# Designing a minibinder against Hsp15

The target is heat shock protein Hsp15 from Solirubrobacter.

Target sequence: MDTAAVRIDKWLWAARLVKTRALAVDAIRGGRVKVNGAPAKPSKDVKPGDEIEFSQGVIRITARINGTAERRLPASAAVQLYTETEESRTQREQRIEEMRMTRPQGVDRNARPTKRDRRQFDKLRGRDDY

Starting binder sequence: GVDYYLYEDGYADLAIYSEKAANKTISYLEEKGLPFSIKEEYDFEGEPITSIKVLIKEVMPYIEEIAEIQ

In silico complex, binder last:
């Protein structure tokens, strides 16, 4: 964990709040990210003490930045990059638990991965035996 | 190991760096009969990520078990 300013799009990735650079940029351009109450640009720098609000679908995270990083951190370290407000954490955990307890409606029992999907994954793995 | 992201279009995206965790996640989804699609994506540093797209309504009952897959 560092204290130097970092771009907000990279910070979101380092904190494991977004999966990829493209998704970080999309979230920011879509108005789903605020820094200190103002909509952010992808290149906006953030530093310890800044407050962020980040929306991911129906889940919203409001947090104060504790530190920065130049690369994606393990989950246990990534959560130390920020302190989520208690209200934000409670609402997010409640929403996730409600979604987790919802029984699926009309599950298609015949919906299985296609040969193409499995073959594409196998190719991506680089399955040459050692 | 499995990160997940929930989007407004009703899809969850499971993001996995480890091939071992990705294989276990795929096997888990197949065992539960959940439809999914797979692609390779790359992070800010060019590292490959296995990305699995699944309907939120179908995956959420299992999401805690999936998030703990290593």
């Amino acid at each position: 964990m560092d204290t130097a300013a970092v771009r907000i799009d990279k910070w979101l990735w380092a904190a494991r709040l977004v999966k990829t650079r493209a998704l970080a940029v999309d979230a920011i351009r879509g108005g789903r990210v605020k820094v200190n109450g103002a909509p952010a640009k992808p290149s906006k720098d953030v530093k310890p003490g800044d407050e962020i609000e980040f929306s991911q679908g129906v889940i919203r995270i409001t947090a104060r930045i504790n530190g920065t990083a130049e690369r994606r951190l393990p989950a246990s370290a990534a959560v130390q990059l920020y302190t989520e407000t208690e209200e934000s954490r409670t609402q997010r955990e409640q929403r996730i638990e409600e979604m987790r307890m919802t029984r699926p409606q009309g599950v298609d029992r015949n919906a299985r991965p296609t040969k193409r999907d499995r073959r594409q994954f196998d190719k991506l793995r680089g399955r040459d035996d050692y | 190991g499995v990160d997940y992201y929930l989007y407004e279009d009703g899809y969850a995206d499971l993001a996995i760096y480890s091939e071992k965790a990705a294989n276990k996640t795929i096997s888990y989804l197949e065992e539960k009969g959940l439809p999914f699609s797979i692609k390779e994506e790359y992070d800010f540093e060019g590292e490959p990520i296995t990305s699995i797209k699944v309907l939120i309504k179908e995956v959420m009952p299992y999401i805690e078990e999936i998030a703990e897959i290593q």

All structures and outcomes here are computed predictions, plausible but untested by experiment.

## 1. N23K

What does N23K do in the binder's first helix? The variant ranks about the same, so the starting design remains the current lead. N23 rests against target F121 and R125, while lysine finds no lasting partner, suggesting that those contacts contribute little.

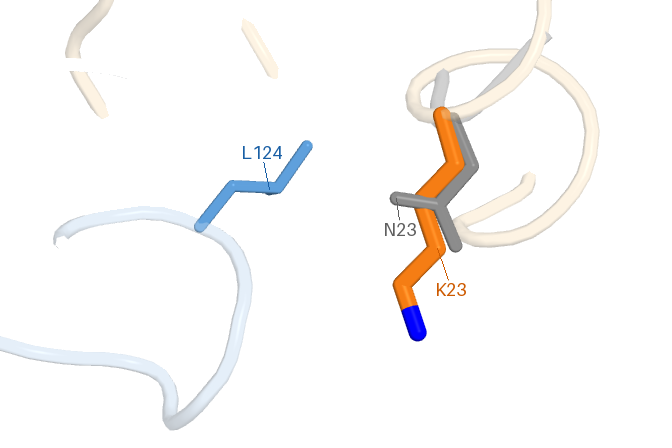
N23K near target L124, with the old side chain gray, the new one orange and the target blue. Each close-up shows one of several predicted models, with close polar atoms joined by dashes; the text goes by what most predictions agree on, which may be fewer bonds.

## 2. F44G

How does the binder fare with F44G in a loop? It ranks better and becomes the current lead. F44 lies against target D9, K10, W13, T20 and R21, and glycine gives up these contacts. The binder repositions: its E41 leaves target T20, its Y17 gains a hydrogen bond to target R72, and its E45 forms a salt bridge with target R21. A smaller, more flexible residue may let these polar groups meet.

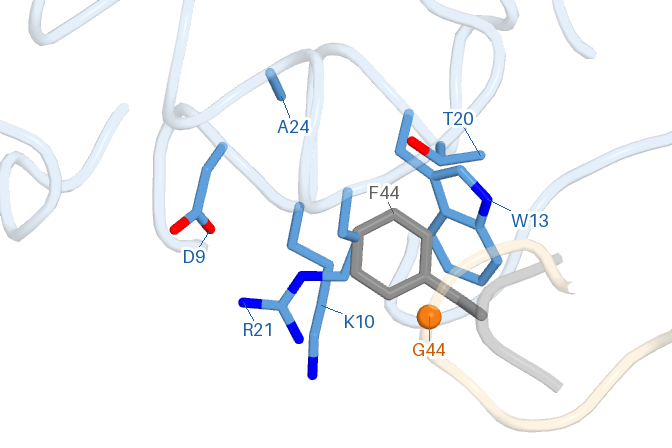
F44G with target D9, K10, W13, T20 and R21.

## 3. Y7N, Y11L, L55F, E58D

What follows from the strand changes Y7N, Y11L and L55F, plus E58D in the second helix? Predicted affinity is higher, and all four carry forward.

Binder Y11 touches target V107, R112 and P113, whereas leucine only grazes L124. Binder position 55 goes from brushing target P113 to packing against F121 and L124, as the pose shifts and binder E19 and I26 lose their contacts. Positions 7 and 58 have little or no contact either way. The new hydrophobic packing may help, but no change is tested alone.

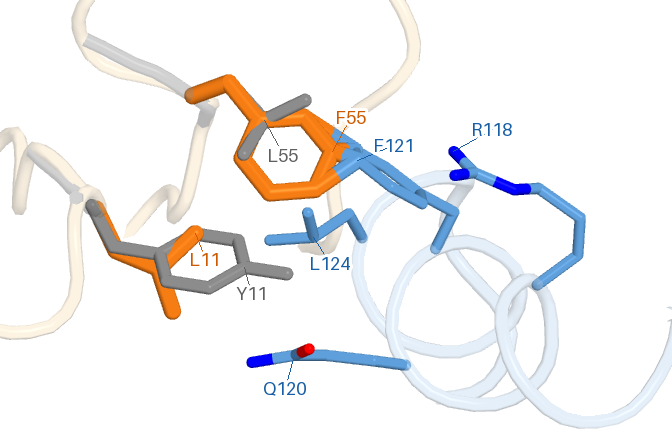
Y11L and L55F with target R118, Q120, F121 and L124.

## 4. N7D, D13T, F36L, D43N

Do N7D and D13T in the strands, with F36L and D43N in loops, help or hurt? The calculation strongly disfavors them and cannot place the binder reliably, so they are dropped. In the current lead, D13 forms a salt bridge with target K19, while F36 and D43 make backbone hydrogen bonds to target L124 and R21, respectively. Losing the charge beside K19 is one possible cause.

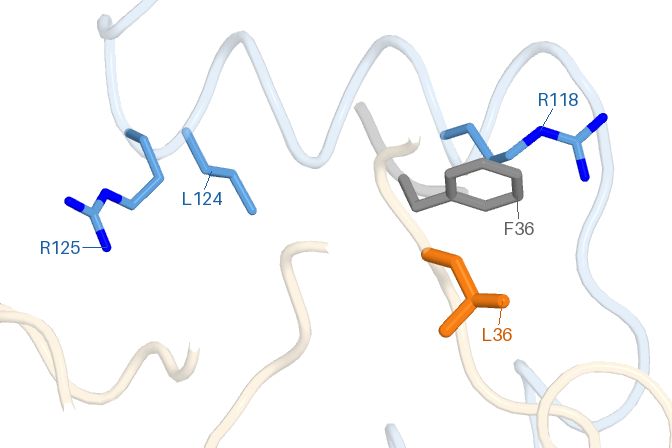
F36L with target R118, L124 and R125.

## 5. N7H, D13Y, K53F, E64D

What about N7H, D13Y and K53F in the strands, with E64D in the second helix? This variant ranks far worse, with no dependable pose, and the current lead stands. Binder N7 and K53 only skim the target, and E64 rests on target R100. Binder D13 again loses its charge, which fits a need for an acid near target K19 without proving it.

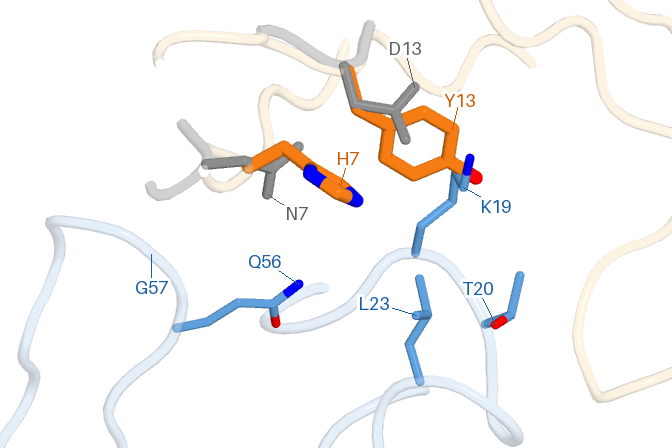
N7H and D13Y with target K19, T20, Q56 and G57.

## 6. I38V, I49M, S51I, F55L

How do the strands take I38V, I49M, S51I and F55L? The predicted effect is strongly negative, the binder's placement becomes uncertain, and none is kept. In the current lead, I49 packs against target K19 and S51 hydrogen-bonds to it, which an isoleucine side chain cannot do. F55L also removes the ring beside target F121 and L124. Either loss could matter.

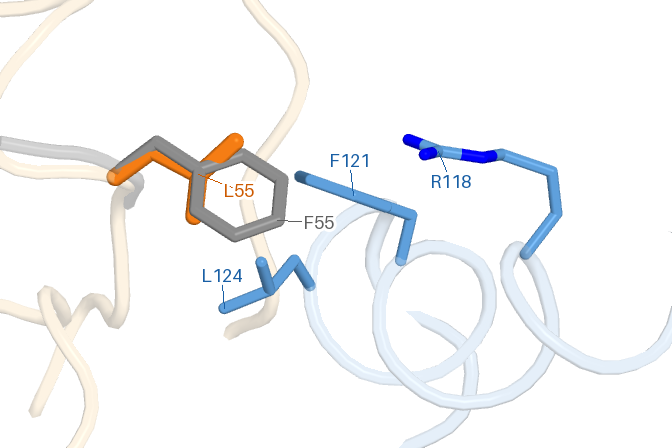
F55L with target R118, F121 and L124.

## 7. F36H, I66V

Where do F36H in a loop and I66V in the second helix leave the design? The pair is computed to be favorable and joins the current lead. F36's backbone hydrogen bond with target L124 gives way to a glancing contact, and position 66 has no steady partner before or after. In the shifted pose, binder N7 hydrogen-bonds to target Q56 and binder F55 reaches target Q120, so the benefit may be indirect.

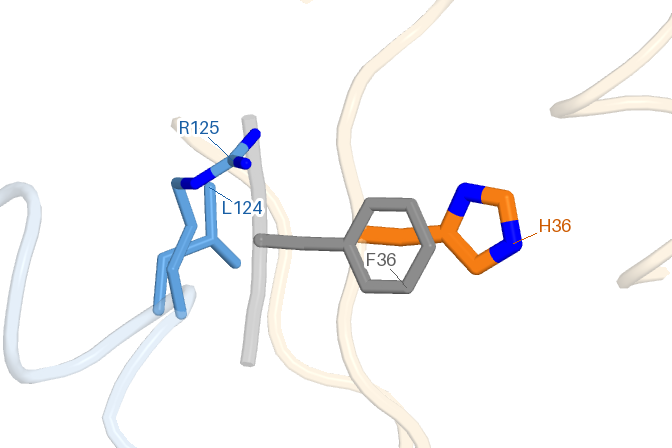
F36H with target L124 and R125.

## 8. E45I, V54F

What happens with E45I in a loop and V54F in the fourth strand? Predicted affinity is much lower, no reliable pose emerges, and both are discarded. Binder E45 lies against target W13 and pairs with R21, a salt bridge isoleucine cannot make. Binder V54 hardly meets the target, so a bulky ring there might instead disturb the binder's fold.

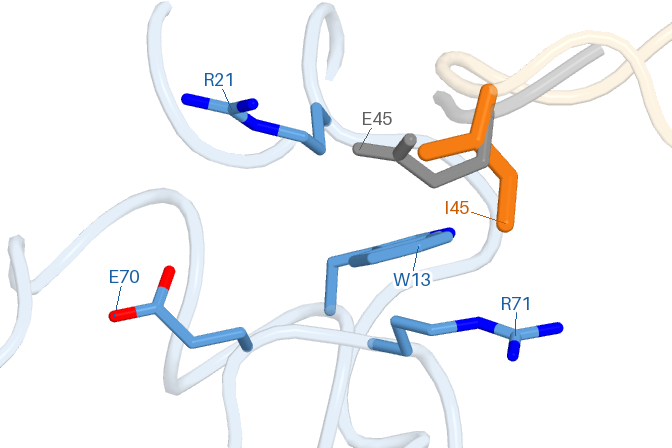
E45I with target W13, R21, E70 and R71.

## 9. Y42K

Does Y42K alone, in the third strand, make a difference? It ranks far worse, leaves the pose unresolved and is rejected. Y42 only brushes target T20, so the contacts do not explain this result.

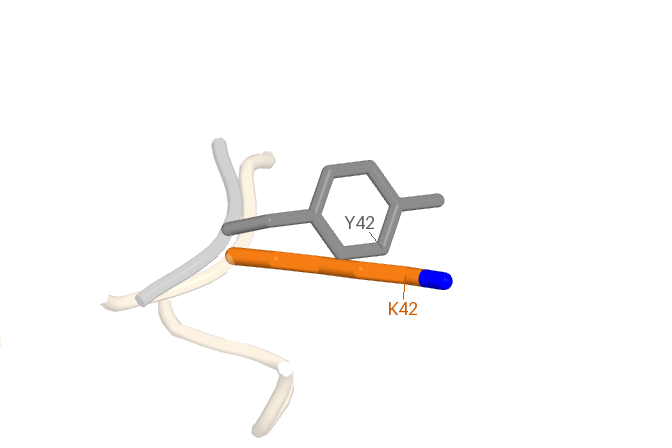
Y42K, with no target residue near enough to be drawn.

## 10. D9R, Y17F, S37E, S51N

How do D9R and Y17F in loops combine with S37E and S51N in strands? They are computed to be highly unfavorable, with no trustworthy placement, and the current lead stays. Y17F removes the hydroxyl that probably bonds to target R72. Binder S37 and S51 hydrogen-bond to the target's L124 backbone and K19, respectively, and longer side chains may not fit there. These effects cannot be separated.

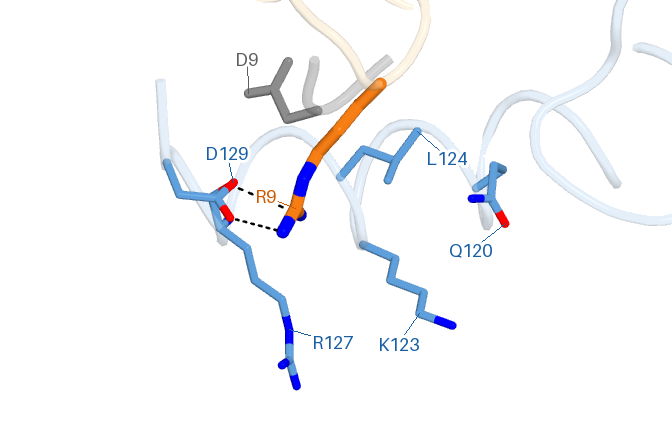
D9R with target Q120, K123, L124, R127 and D129.

## 11. D9E, G10W, E45D

What comes of the loop changes D9E and E45D, with G10W in the second strand? The variant is strongly disfavored, lacks a reliable pose and is set aside. Binder D9 and G10 have little or no target contact, though tryptophan could strain a backbone suited to glycine. E45D keeps its charge but may fall short of target R21.

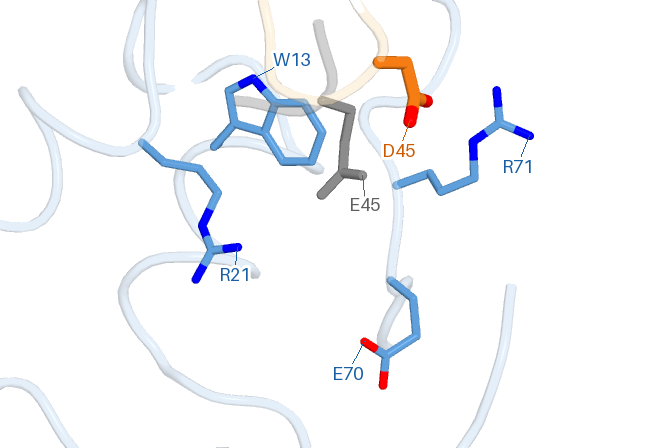
E45D with target W13, R21, E70 and R71.

## 12. D3E, K57R

D3E in the first strand and K57R in the second helix both preserve charge, so what do they do? Predicted affinity is far lower, and neither is kept.

Binder E3 retains the salt bridges to target R16 and R72. Position 57 leaves target P104 and pairs with D117, but also approaches the positive R103. As the pose shifts, binder Y5 and L6 lose hydrogen bonds to the target backbone at V18 and V58. Repulsion and a loosened first strand may outweigh new packing on target P113 and F121.

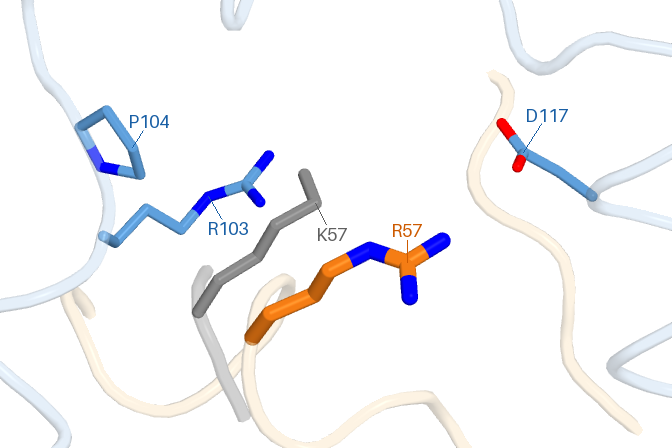
K57R with target R103, P104 and D117.

## 13. Y17D, F55M, E64K

What is the effect of Y17D in a loop, F55M in the fourth strand and E64K in the second helix? The predicted effect is positive, making this variant the current lead.

Binder position 17 trades its contacts with target R72 for a salt bridge to R16. The flexible M55 keeps target Q120 and F121 and exchanges L124 for D117, while binder L11 and P35 gain packing in a shifted pose. Binder K64 lies against target R100 despite their like charges. Any of the three changes could carry the gain.

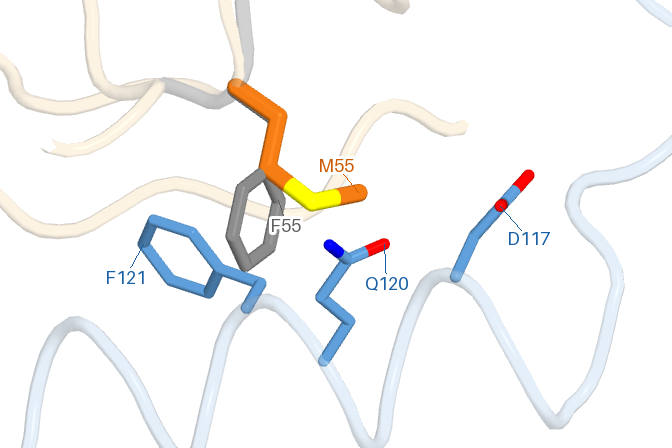
F55M with target D117, Q120 and F121.

## 14. D9E, K57R

How does K57R fare when paired with the loop change D9E? The variant ranks far worse, leaving the current lead in place. Binder position 9 moves from near target D128 to rest on L124. Binder K57 already pairs with target D117; arginine keeps that bridge and reaches R100 and Q120, but again nears R103. Binder L6 also loses its backbone bond to target V58 again. The repetition points to K57R, though neither variant isolates it.

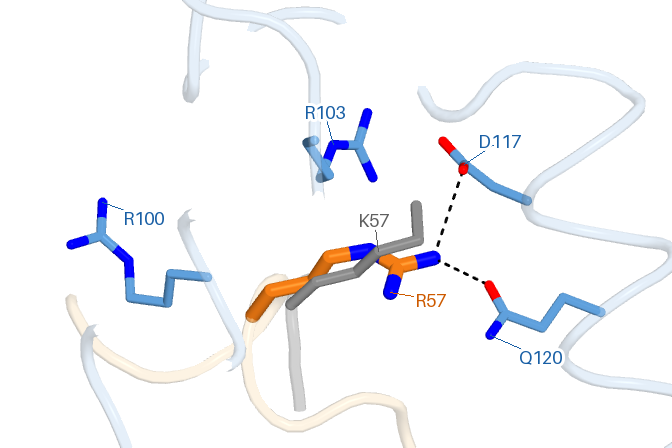
K57R with target R100, R103, D117 and Q120.

## 15. K32E, K64L

What if the helices receive K32E and K64L? The calculation strongly disfavors the pair, and it is dropped. Position 32 loses only a faint contact with target P113. Leucine at 64 removes the like-charge pairing with target R100 but scarcely reaches it, and binder I63 loses its packing there too. Contact with R100 may matter more than charge, although K32E could also contribute.

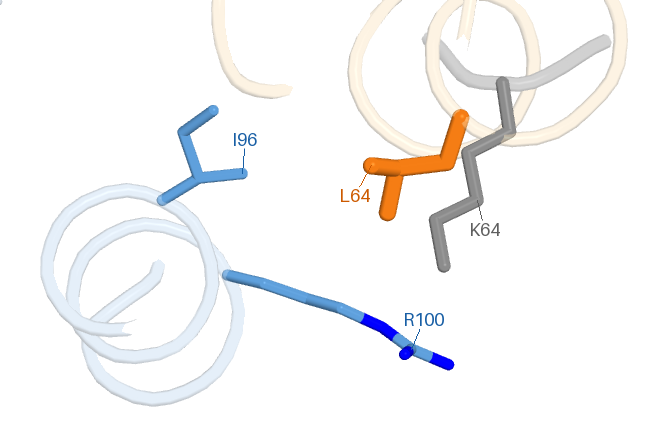
K64L with target I96 and R100.

## 16. Y5M, L11F

How do Y5M and L11F work out in the first two strands? Predicted affinity is much lower, so the current lead is retained. Binder Y5 nestles among target L17, V18, K19 and Q56 and hydrogen-bonds to R72 and the R16 backbone. Methionine keeps only Q56. Binder F11 adds target Q120, but that seems too little to replace tyrosine's packing and polar bonds.

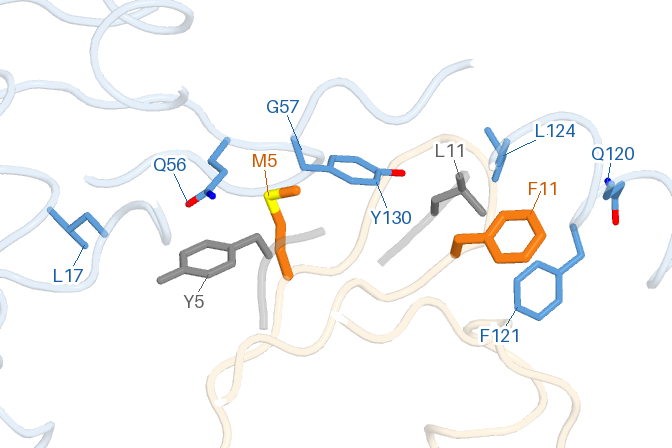
Y5M and L11F with target L17, Q56, Q120, F121 and L124.

## What this target wants from a binder

The best design is variant 13, which ranks far better than the start and has a confidently predicted interface. It carries Y7N, Y11L, Y17D, F36H, F44G, L55M, E58D, E64K and I66V.

Final binder sequence: GVDYYLNEDGLADLAIDSEKAANKTISYLEEKGLPHSIKEEYDGEGEPITSIKVMIKDVMPYIKEVAEIQ

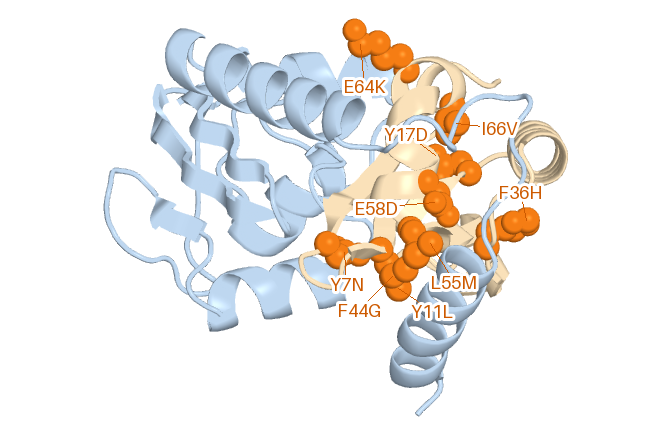
The final complex, with the target pale blue, the binder pale orange and side chains that differ from the start as orange spheres.

The predictions favor acidic binder residues facing the target's basic loops: D3 and D17 at target R16, D13 and E41 at target K19, and E45 at target R71. The binder's small, polar S51 also bonds to K19. In the first strand, they favor tyrosine at 5 and a backbone bond from L6 to target V58.

Hydrophobic binder residues L11, P35 and M55 cover target F121, while binder M60, I63 and K64 pack around target R100. At binder position 44, glycine is preferred to phenylalanine, the only gain traced to a single change.

The calculation disfavors Y42K, along with variants that remove the acid at binder 13, replace Y5, E45 or S51, or put arginine at 57 or leucine at 64. Apart from Y42K, these warnings come from combined changes and remain inferences.